# Mutating a nanobody against a DksA/TraR zinc finger protein

The starting design was a 116-residue nanobody (VHH) that sat across several helices and a loop of its target, a zinc finger DksA/TraR C4-type domain-containing protein from Actinomycetes. All structures and binding effects here were computed, and none was measured in a lab.

Target sequence: MNNQVIGADNAGLRPEDLAGLRENLHEQRLFRKDQLQQIAAPSQTRAQRMRGRQAASQMEVHVKLAASARMVLSDVEAALQRMDQGRYGRCHLCAQPIALARLKIVPQARYCGRCHHVREAGR

Starting nanobody: QLQLVESGGGLVQAGGSLRLSCTASGSIYNAGWFRQGPGKEREFVAYISFSSTSTYYADSVKGRFTISRDNAKNTLYLQMNSLKSEDTAVYYCAAQDLYSFESMVWGKGTRVTVSS

Computed backbone of the complex, before any changes:
């Protein structure tokens, strides 16, 4: 039996739009998992390609790329869960609907464009 | 900082065709085209996933517009056929930076005018 909660309507998004967003989230999840596997490839193989004094600098770049990919993957999985629960599509800071245009490009977004900008400016 | 530049807009008669391009200064993930007609809100037109395996179109353009991309050139395309006066708008590309968390970038837009 589905739990029908007041406001559990995925911000009033149309079923067709939700289906496309879910498909994109699934595709991004697979892409980010693959990205992480490639970055985490055995250090022996990576070290063989990175010889000399630049190896440590290139490793730092790979660590930062992996951290970014993990954050995106976590947000993608959380967005899919929100969608299953009917909570998708609202800004976590101001509770207003996130613009569909933003969701189509960044379906894992937690914040509307305005609140996202404020959070980045405050850091 | 990722930058997007649209080109290919112009004046075209109804029934005609145009091809828009959007060149990115770096690698892009999800990408799409949006448009804003006179006195209207910006609306979704088309979008393409990074792998090009998933495309989606607004109902108003299905069958007439085709989105594509060339990841080697960091370029997004919109082929617009059978143009109608209601397609008149400023067309914007938008994309997620491949490596930036939650980053979404818009182009400046290119104007398309469809005359009768």
């Amino acid at each position: 039996m589905n739990n029908q909660v007041i406001g559990a309507d995925n911000a009033g998004l149309r079923p067709e739009d939700l289906a496309g967003l879910r498909e994109n989230l699934h595709e991004q999840r697979l892409f980010r998992k693959d990205q992480l596997q490639q970055i985490a490839a055995p250090s022996q193989t990576r070290a063989q390609r990175m010889r000399g004094r630049q190896a440590a600098s290139q490793m730092e770049v790979h660590v930062k790329l992996a951290a970014s990919a993990r954050m995106v993957l976590s947000d993608v999985e959380a967005a899919l869960q929100r969608m299953d629960q009917g909570r998708y599509g609202r800004c976590h800071l101001c509770a207003q609907p996130i613009a569909l245009a933003r969701l189509k490009i960044v379906p894992q977004a937690r914040y509307c464009g305005r609140c996202h900008h404020v959070r980045e400016a405050g850091r | 900082q990722l930058q997007l530049v649209e080109s290919g807009g112009g004046l075209v008669q109804a029934g005609g065709s145009l091809r828009l391009s959007c060149t990115a200064s770096g690698s892009i993930y999800n990408a799409g085209w949006f448009r804003q007609g006179p006195g209207k809100e910006r609306e979704f037109v088309a979008y393409i996933s990074f792998s090009s395996t998933s495309t989606y179109y607004a109902d108003s353009v299905k069958g007439r517009f085709t989105i594509s991309r060339d990841n080697a050139k960091n370029t997004l395309y919109l082929q617009m056929n059978s143009l109608k006066s209601e397609d008149t708008a400023v067309y914007y590309c938008a994309a997620q930076d491949l490596y930036s968390f939650e980053s979404m970038v818009w182009g400046k837009g290119t104007r398309v005018t469809v005359s009768s």

Numbering runs sequentially along each chain, with no antibody scheme. Residues belong to the binder unless marked as the target's.

On one side, Tyr29, Phe50 and Leu98 gathered around target Phe31, while Asn30 and Tyr47 hydrogen-bonded to target Asn24, and Ser49 to target Glu27. Phe34, Gln96 and Met104 covered a hydrophobic patch formed by target Ala101, Ile105 and Val106. Further along, Tyr99 reached target Leu65, Phe101 lay against target Met71, Val72 and Asp75, and Glu102 formed a salt bridge with target Arg102.

## Trial 1: Ser51→Phe, Ser54→Ile, Phe101→Pro

With Ser51→Phe, Ser54→Ile and Phe101→Pro, affinity was predicted to increase over the start. Neither serine had engaged much, whereas Phe51 lay against target Glu27 and Phe31, and Ile54 against target Glu23 and Asn24. Pro101 kept target Met71 and Val72 but left Asp75. The added packing may have helped, and all three mutations were carried forward.

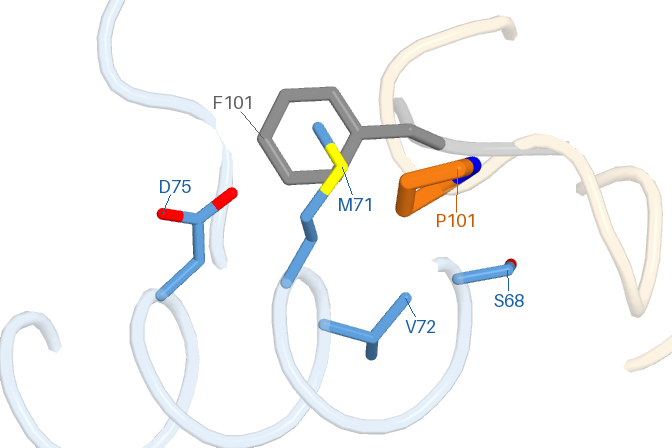
Phe101→Pro beside target Ser68, Met71, Val72 and Asp75, with the old side chain gray, the new one orange and target residues blue. Only one of the repeated predictions is pictured each time, with dashes for its possible hydrogen bonds; the text counts only contacts that most of the models share.

## Trial 2: Ala94→Gln, Gln96→Trp, Ser103→Lys

The computed binding outcome for Ala94→Gln, Gln96→Trp and Ser103→Lys, against the best design so far, was a large loss. Trp96 reached target Ile105 but gave up a hydrogen bond to target Gln28, while Gln94 and Lys103 contributed little contact. The pose shifted and Asn30 lost target Ile105, perhaps to accommodate the bulky indole.

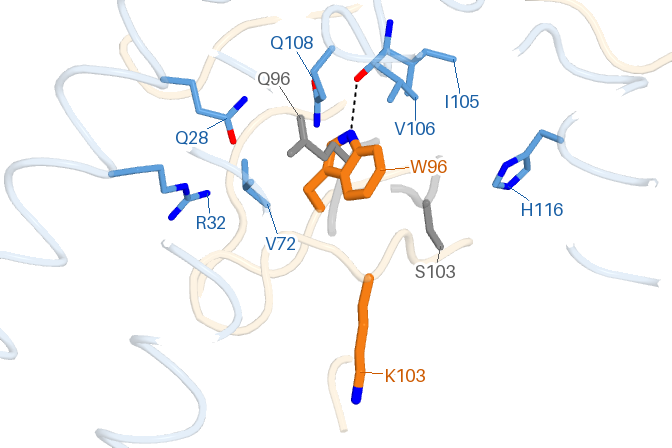
Gln96→Trp and Ser103→Lys with target Gln28, Ile105, Val106 and His116.

## Trial 3: Ser49→Leu, Ile54→Tyr, Gln96→Leu

Predicted binding after Ser49→Leu, Ile54→Tyr and Gln96→Leu was much weaker. The variant could not be placed reliably, so its contacts are unknown. Leucine side chains cannot replace the hydrogen bonds from Ser49 to target Glu27 and from Gln96 to target Gln28, which was a plausible cost.

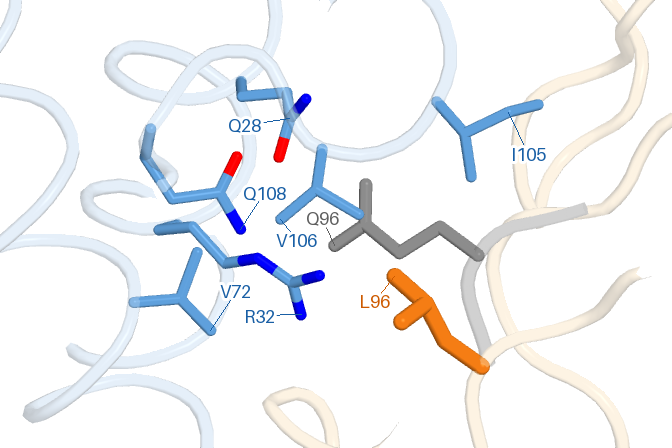
Gln96→Leu with target Gln28, Ile105, Val106 and Gln108.

## Trial 4: Phe51→Ser, Gln96→Asn, Pro101→Asp

By the model's reckoning, the Phe51→Ser, Gln96→Asn and Pro101→Asp variant was a stronger binder than the best design so far. Ser51 traded ring packing for a hydrogen bond to target Glu27. Asn96 let go of target Gln28 and settled against target Ile105 and Val106. Asp101 gained a backbone hydrogen bond to target Gln108, though its charge sat close to target Asp75. The gains apparently outweighed that repulsion, and all three mutations were kept.

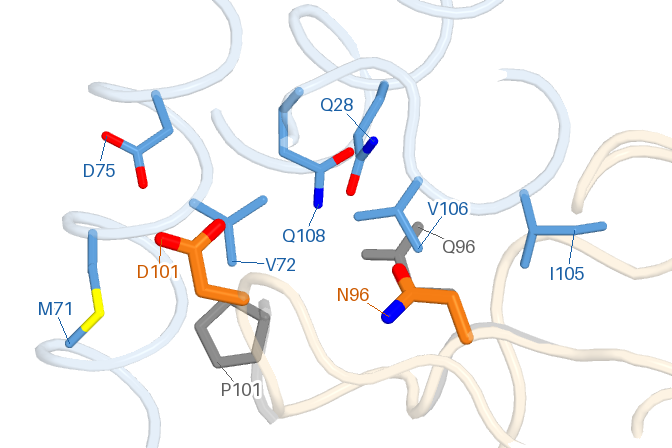
Pro101→Asp and Gln96→Asn with target Asp75, Ile105, Val106 and Gln108.

## Trial 5: Phe50→Thr, Ile54→Arg, Asn96→Met

Modeled together, Phe50→Thr, Ile54→Arg and Asn96→Met appeared to impair binding severely. Arg54 added a salt bridge to target Glu23, but Met96 lost target Ile105, and Thr50 met target Phe31 without an aromatic ring. The new charge pair may not have made up for poorer packing.

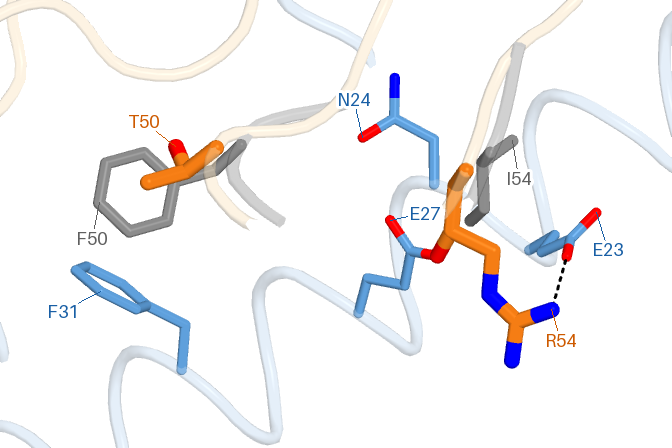
Ile54→Arg and Phe50→Thr with target Glu23, Asn24, Glu27 and Phe31.

## Trial 6: Tyr29→Lys, Tyr99→Met, Met104→Trp

With Tyr29→Lys, Tyr99→Met and Met104→Trp, affinity was expected to fall sharply. No dependable pose emerged to show why. Tyr29 had covered target Gln28 and Phe31, Tyr99 target Leu65, and Met104 target Arg102 and Ile105, so separate parts of the interface changed at once.

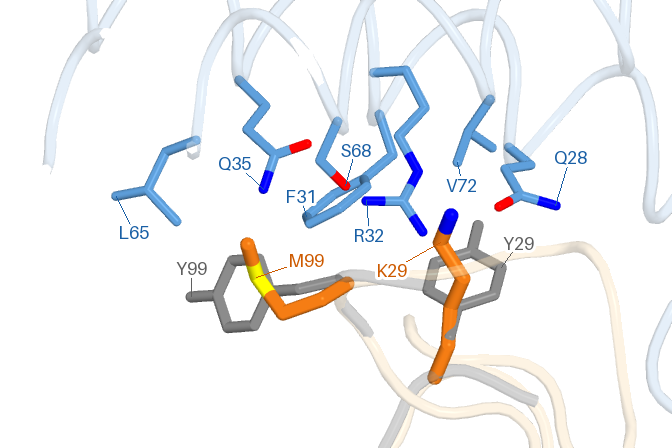
Tyr29→Lys and Tyr99→Met, laid onto the earlier design's pose, with target Gln28, Phe31, Leu65 and Ser68.

## Trial 7: Ser49→Lys, Thr53→Lys, Glu102→Asp

The predicted result of Ser49→Lys, Thr53→Lys and Glu102→Asp was a heavy loss of binding. Ser49 and Thr53 had hydrogen-bonded to target Glu27, and neither lysine paired with it despite the opposite charge. Asp102 lost the salt bridge to target Arg102 and the bonds to the target's loop backbone, suggesting that reach mattered as well as charge.

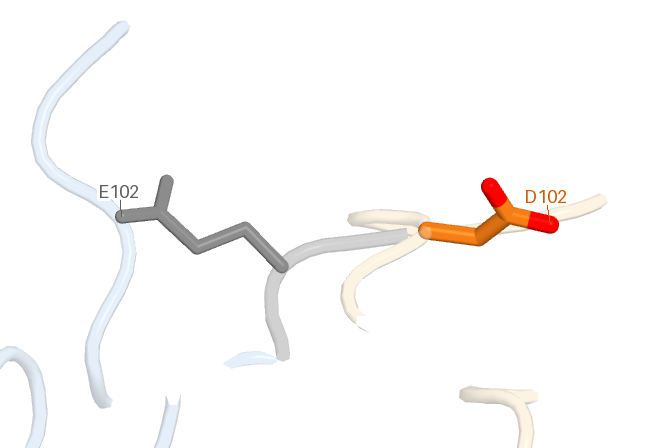
Glu102→Asp, with the old binder laid onto the new pose and no target residue within drawing range.

## Trial 8: Asn30→Leu, Ala95→Tyr, Asn96→Phe

Computed binding after Asn30→Leu, Ala95→Tyr and Asn96→Phe was far weaker, and the pose was uncertain. Asn30 had hydrogen-bonded to target Asn24 and the backbone of target Ile105, which a leucine side chain cannot do. The new rings may also have crowded that isoleucine.

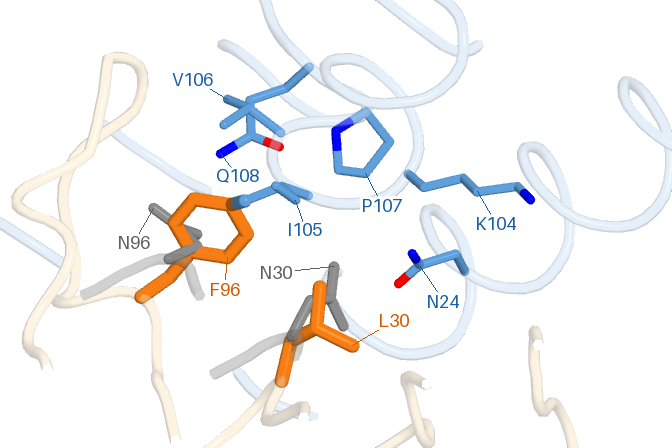
Asn30→Leu and Asn96→Phe with target Asn24, Ile105 and Val106.

## Trial 9: Ile54→Ser, Asp101→Phe, Ser103→Ala

The model rated the Ile54→Ser, Asp101→Phe and Ser103→Ala variant a much weaker binder than the best design so far. Ser54 only grazed target Glu23 and Glu27, where isoleucine had packed. Phe101 kept just target Val72, losing the backbone bond to target Gln108. Position 103 was marginal before and after, making the other two mutations the likelier causes.

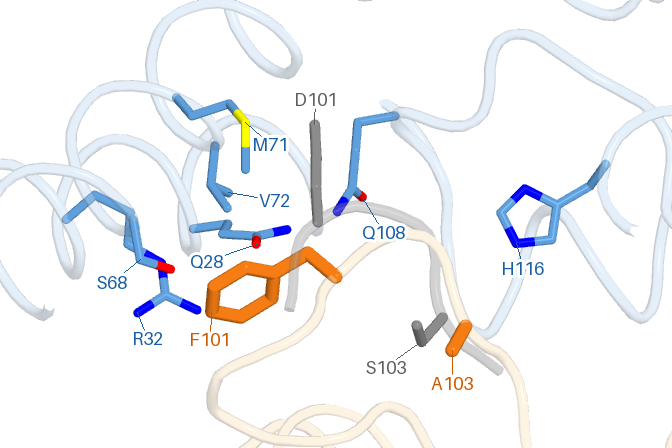
Asp101→Phe and Ser103→Ala with target Met71, Val72, Gln108 and His116.

## Trial 10: Phe50→Trp, Ser51→Phe, Asp101→Pro

When Phe50→Trp, Ser51→Phe and Asp101→Pro were modeled, they appeared to impair binding. Trp50 still met target Phe31, Phe51 exchanged the hydrogen bond to target Glu27 for packing, and Pro101 left target Asp75. Like trial 4, this pointed toward polar residues at 51 and 101, though neither trial isolated them.

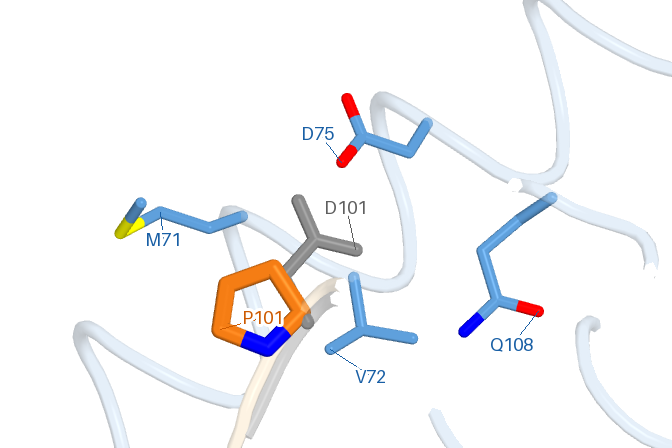
Asp101→Pro with target Met71, Val72, Asp75 and Gln108.

## Trial 11: Phe50→Glu, Tyr99→Arg, Met104→Gly

Given Phe50→Glu, Tyr99→Arg and Met104→Gly, affinity was predicted to drop steeply. Without a trustworthy pose, the explanation is only inference: charges replaced the rings facing target Phe31 and Leu65, and glycine left no side chain to cover target Ile105.

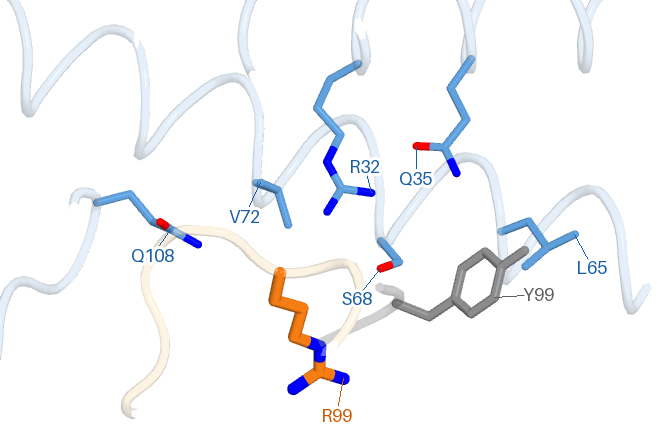
Tyr99→Arg, laid onto the earlier design's pose, with target Arg32, Gln35, Leu65 and Ser68.

## Trial 12: Asn96→Trp, Asp101→Asn, Glu102→Phe

Against the best design so far, Asn96→Trp, Asp101→Asn and Glu102→Phe gave a large predicted loss of binding. The variant's placement was unresolved. Phe102 could not have kept the salt bridge to target Arg102, and Trp96 may have fitted poorly where asparagine had met target Ile105 and Val106.

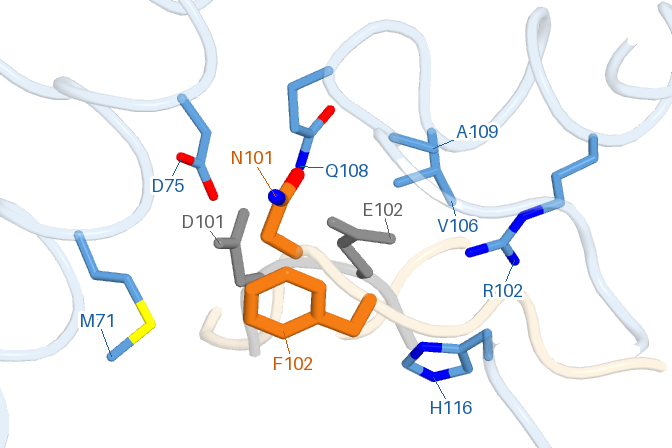
Glu102→Phe and Asp101→Asn, laid onto the earlier design's pose, with target Asp75, Arg102 and Gln108.

## Trial 13: Ala31→Leu, Tyr99→Arg, Ser103→Gly

Modeled binding after Ala31→Leu, Tyr99→Arg and Ser103→Gly was much weaker. Tyr99 had engaged target Leu65 and Ser68, but arginine found no lasting partner, while positions 31 and 103 stayed peripheral. Tyr29, Asn30 and Leu98 also lost contacts, so the disturbance seemed to spread.

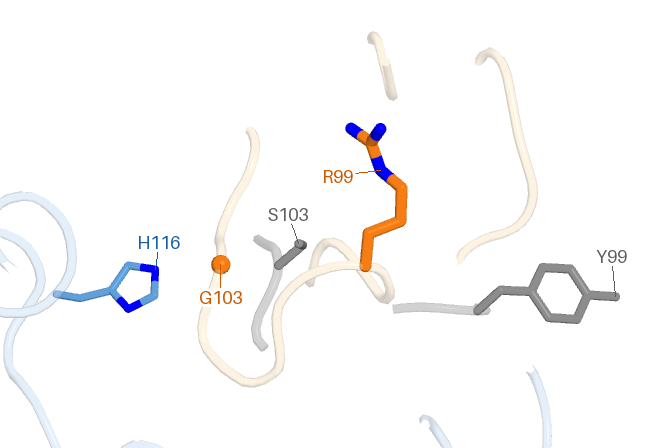
Tyr99→Arg and Ser103→Gly with target His116, the old binder laid onto the new pose.

## Trial 14: Tyr29→Ser, Asp101→Leu, Glu102→Gln

By the model's estimate, Tyr29→Ser, Asp101→Leu and Glu102→Gln made a far weaker binder. Ser29 hydrogen-bonded to target Gln28 but no longer covered target Phe31. Leu101 and Gln102 removed the like charges near target Asp75, but the salt bridge to target Arg102 went too. Relieving the repulsion apparently did not repay those losses.

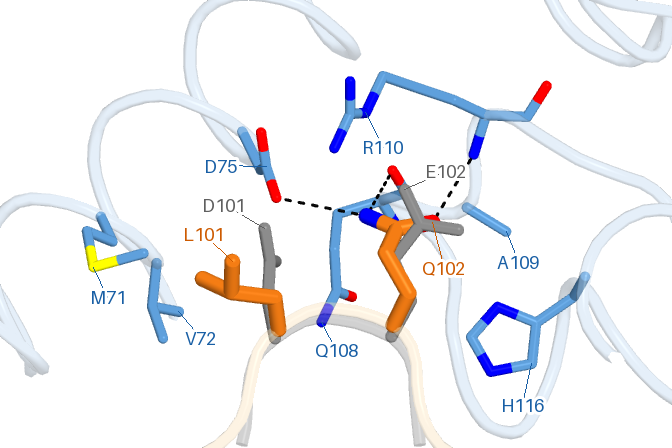
Glu102→Gln and Asp101→Leu with target Met71, Asp75, Gln108 and Arg110.

## Trial 15: Tyr29→Asn, Tyr56→Met, Glu102→Lys

The modeled mutations here were Tyr29→Asn, Tyr56→Met and Glu102→Lys, and they appeared to weaken binding. Asn29 lost target Phe31, and Met56 swapped a hydrogen bond to target Glu23 for contact with target Lys104. Lys102 gave up the salt bridge and merely brushed target His116. New backbone bonds from Phe50 and Ser51 to target Glu27 may have cushioned the loss.

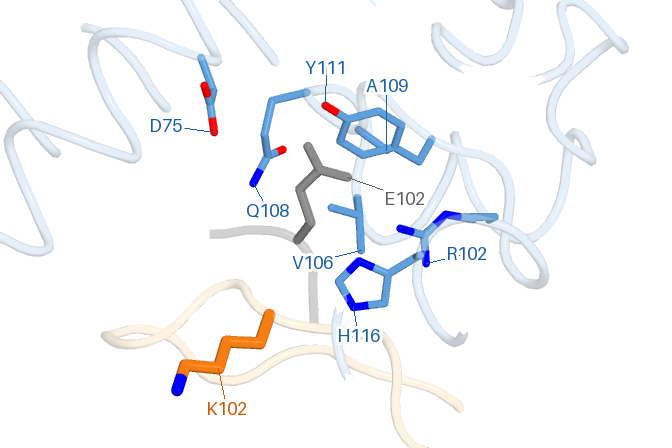
Glu102→Lys with target Asp75, Arg102, Ala109 and His116.

## Trial 16: Tyr29→Phe, Asp101→Phe, Met104→Glu

With Tyr29→Phe, Asp101→Phe and Met104→Glu, affinity was expected to decrease greatly. The phenylalanines preserved the packing, but hydrogen bonds to target Gln28 and Gln108 disappeared. Glu104 formed a salt bridge with target Arg102 while Glu102 lost its own, as though the acids competed for it.

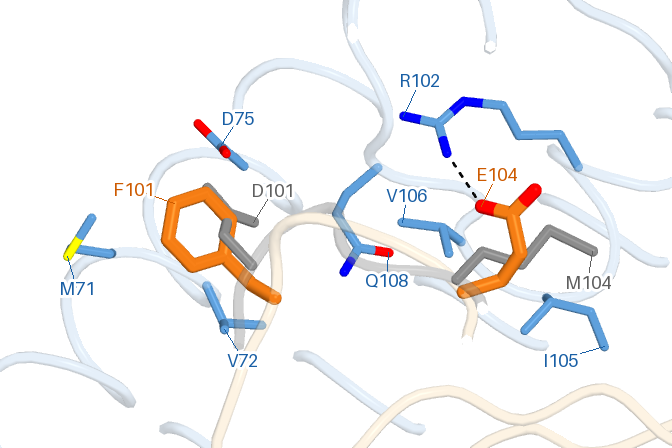
Asp101→Phe and Met104→Glu with target Met71, Asp75, Arg102 and Ile105.

## Trial 17: Gly32→Ser, Phe50→Met, Tyr99→Arg

The computed outcome for Gly32→Ser, Phe50→Met and Tyr99→Arg was a major loss of binding, with a pose too doubtful to interpret. Removing the rings facing target Phe31 and Leu65 could have contributed, as could adding a side chain where Gly32 had skimmed target Ile105.

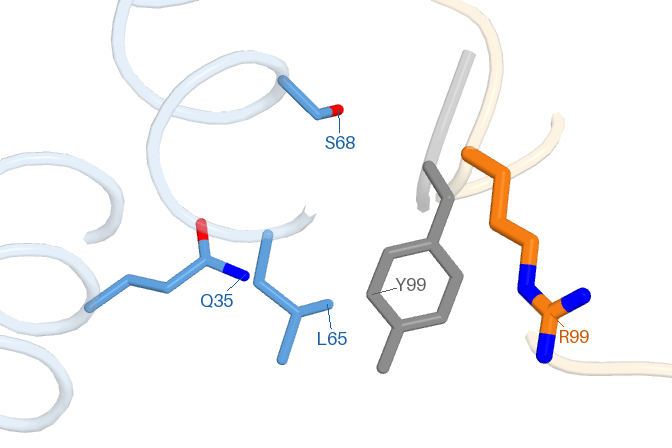
Tyr99→Arg with target Gln35, Leu65 and Ser68.

## Trial 18: Tyr47→Trp, Asp97→Pro, Asp101→Ser

Predicted binding after Tyr47→Trp, Asp97→Pro and Asp101→Ser was stronger than for the best design so far. Ser101 replaced the like-charge pairing with a hydrogen bond to target Asp75 and kept the backbone bond to target Gln108. Trp47 leaned on target Asn24 instead of hydrogen-bonding to it, and still met target Lys104. Position 97 had no stable contact either way, though proline may have stiffened the loop. All three mutations were carried forward.

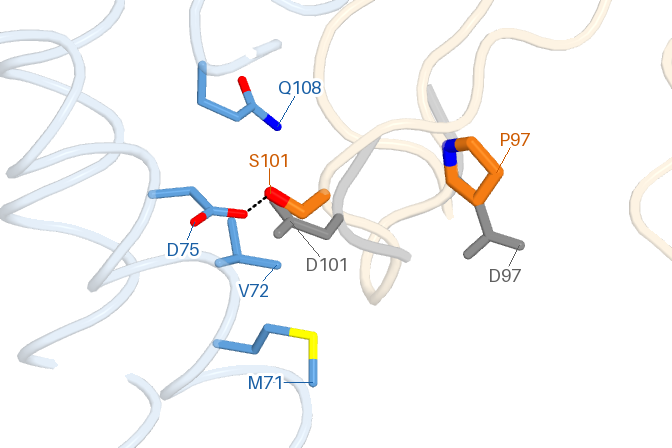
Asp101→Ser and Asp97→Pro with target Met71, Val72, Asp75 and Gln108.

## Trial 19: Tyr29→Trp, Asn30→Ser, Ile54→Val

The model judged the Tyr29→Trp, Asn30→Ser and Ile54→Val variant a much weaker binder than the best design so far. Trp29 extended to target Glu27 but lost the bond to target Gln28's backbone. Ser30 no longer bonded to target Asn24, and Val54 fell short of target Glu27. Phe34, Phe44 and Trp47 also shed contacts, suggesting a looser fit overall.

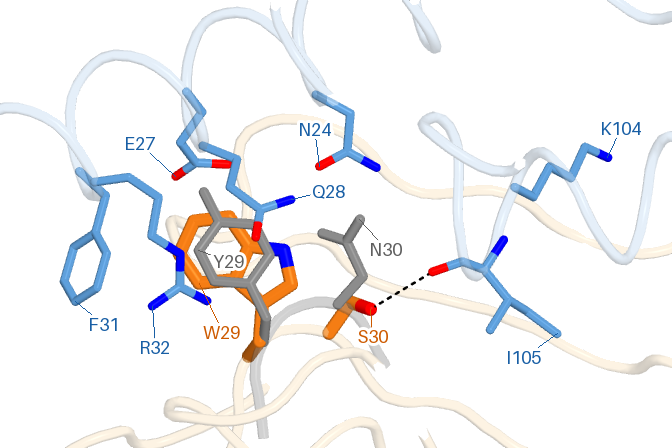
Tyr29→Trp and Asn30→Ser with target Asn24, Gln28, Phe31 and Ile105.

## The overall best design

The trial 18 design ranked highest, with far better predicted binding than the start. Its net mutations were Tyr47→Trp, Ser54→Ile, Gln96→Asn, Asp97→Pro and Phe101→Ser.

Final sequence: QLQLVESGGGLVQAGGSLRLSCTASGSIYNAGWFRQGPGKEREFVAWISFSSTITYYADSVKGRFTISRDNAKNTLYLQMNSLKSEDTAVYYCAANPLYSSESMVWGKGTRVTVSS

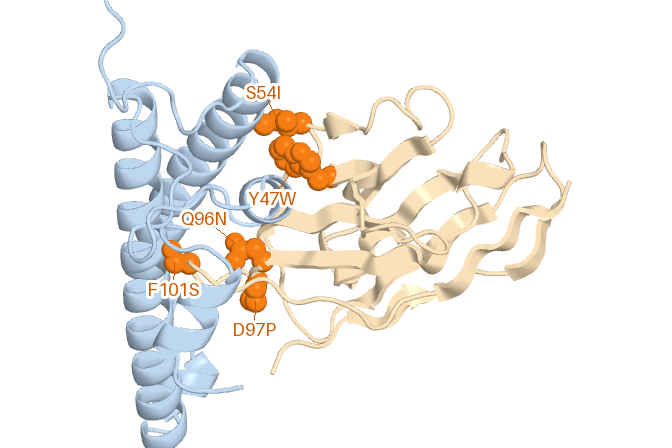
The final complex, with the target pale blue, the binder pale orange and side chains that differ from the start as orange spheres.

## What this target wants from a binder

Because mutations always came in threes, the preferences at single positions are inferred. Around target Phe31, the predictions favor aromatic and hydrophobic cover from Tyr29, Phe50 and Leu98, with Tyr99 reaching target Leu65. At target Glu27, they favor the small hydroxyl side chains of Ser49, Ser51 and Thr53, with Ile54 packed alongside.

At target Ile105 and Val106, they favor compact amides at 30 and 96 beside hydrophobic Phe34 and Met104, with an aromatic at 47 against target Lys104. Position 101 did best with serine, a small neutral partner for target Asp75. Position 102 did best with glutamate, which had the charge and length to engage both target Arg102 and the target's loop backbone.

The predictions argue against large hydrophobic residues at 96, arginine at 99, phenylalanine at 101, and replacing Tyr29, Asn30, Phe50, Glu102 or Met104. They also give no support to adding charges just to match the target's, since the variants with new salt bridges from 54 and 104 were both predicted to bind far more weakly.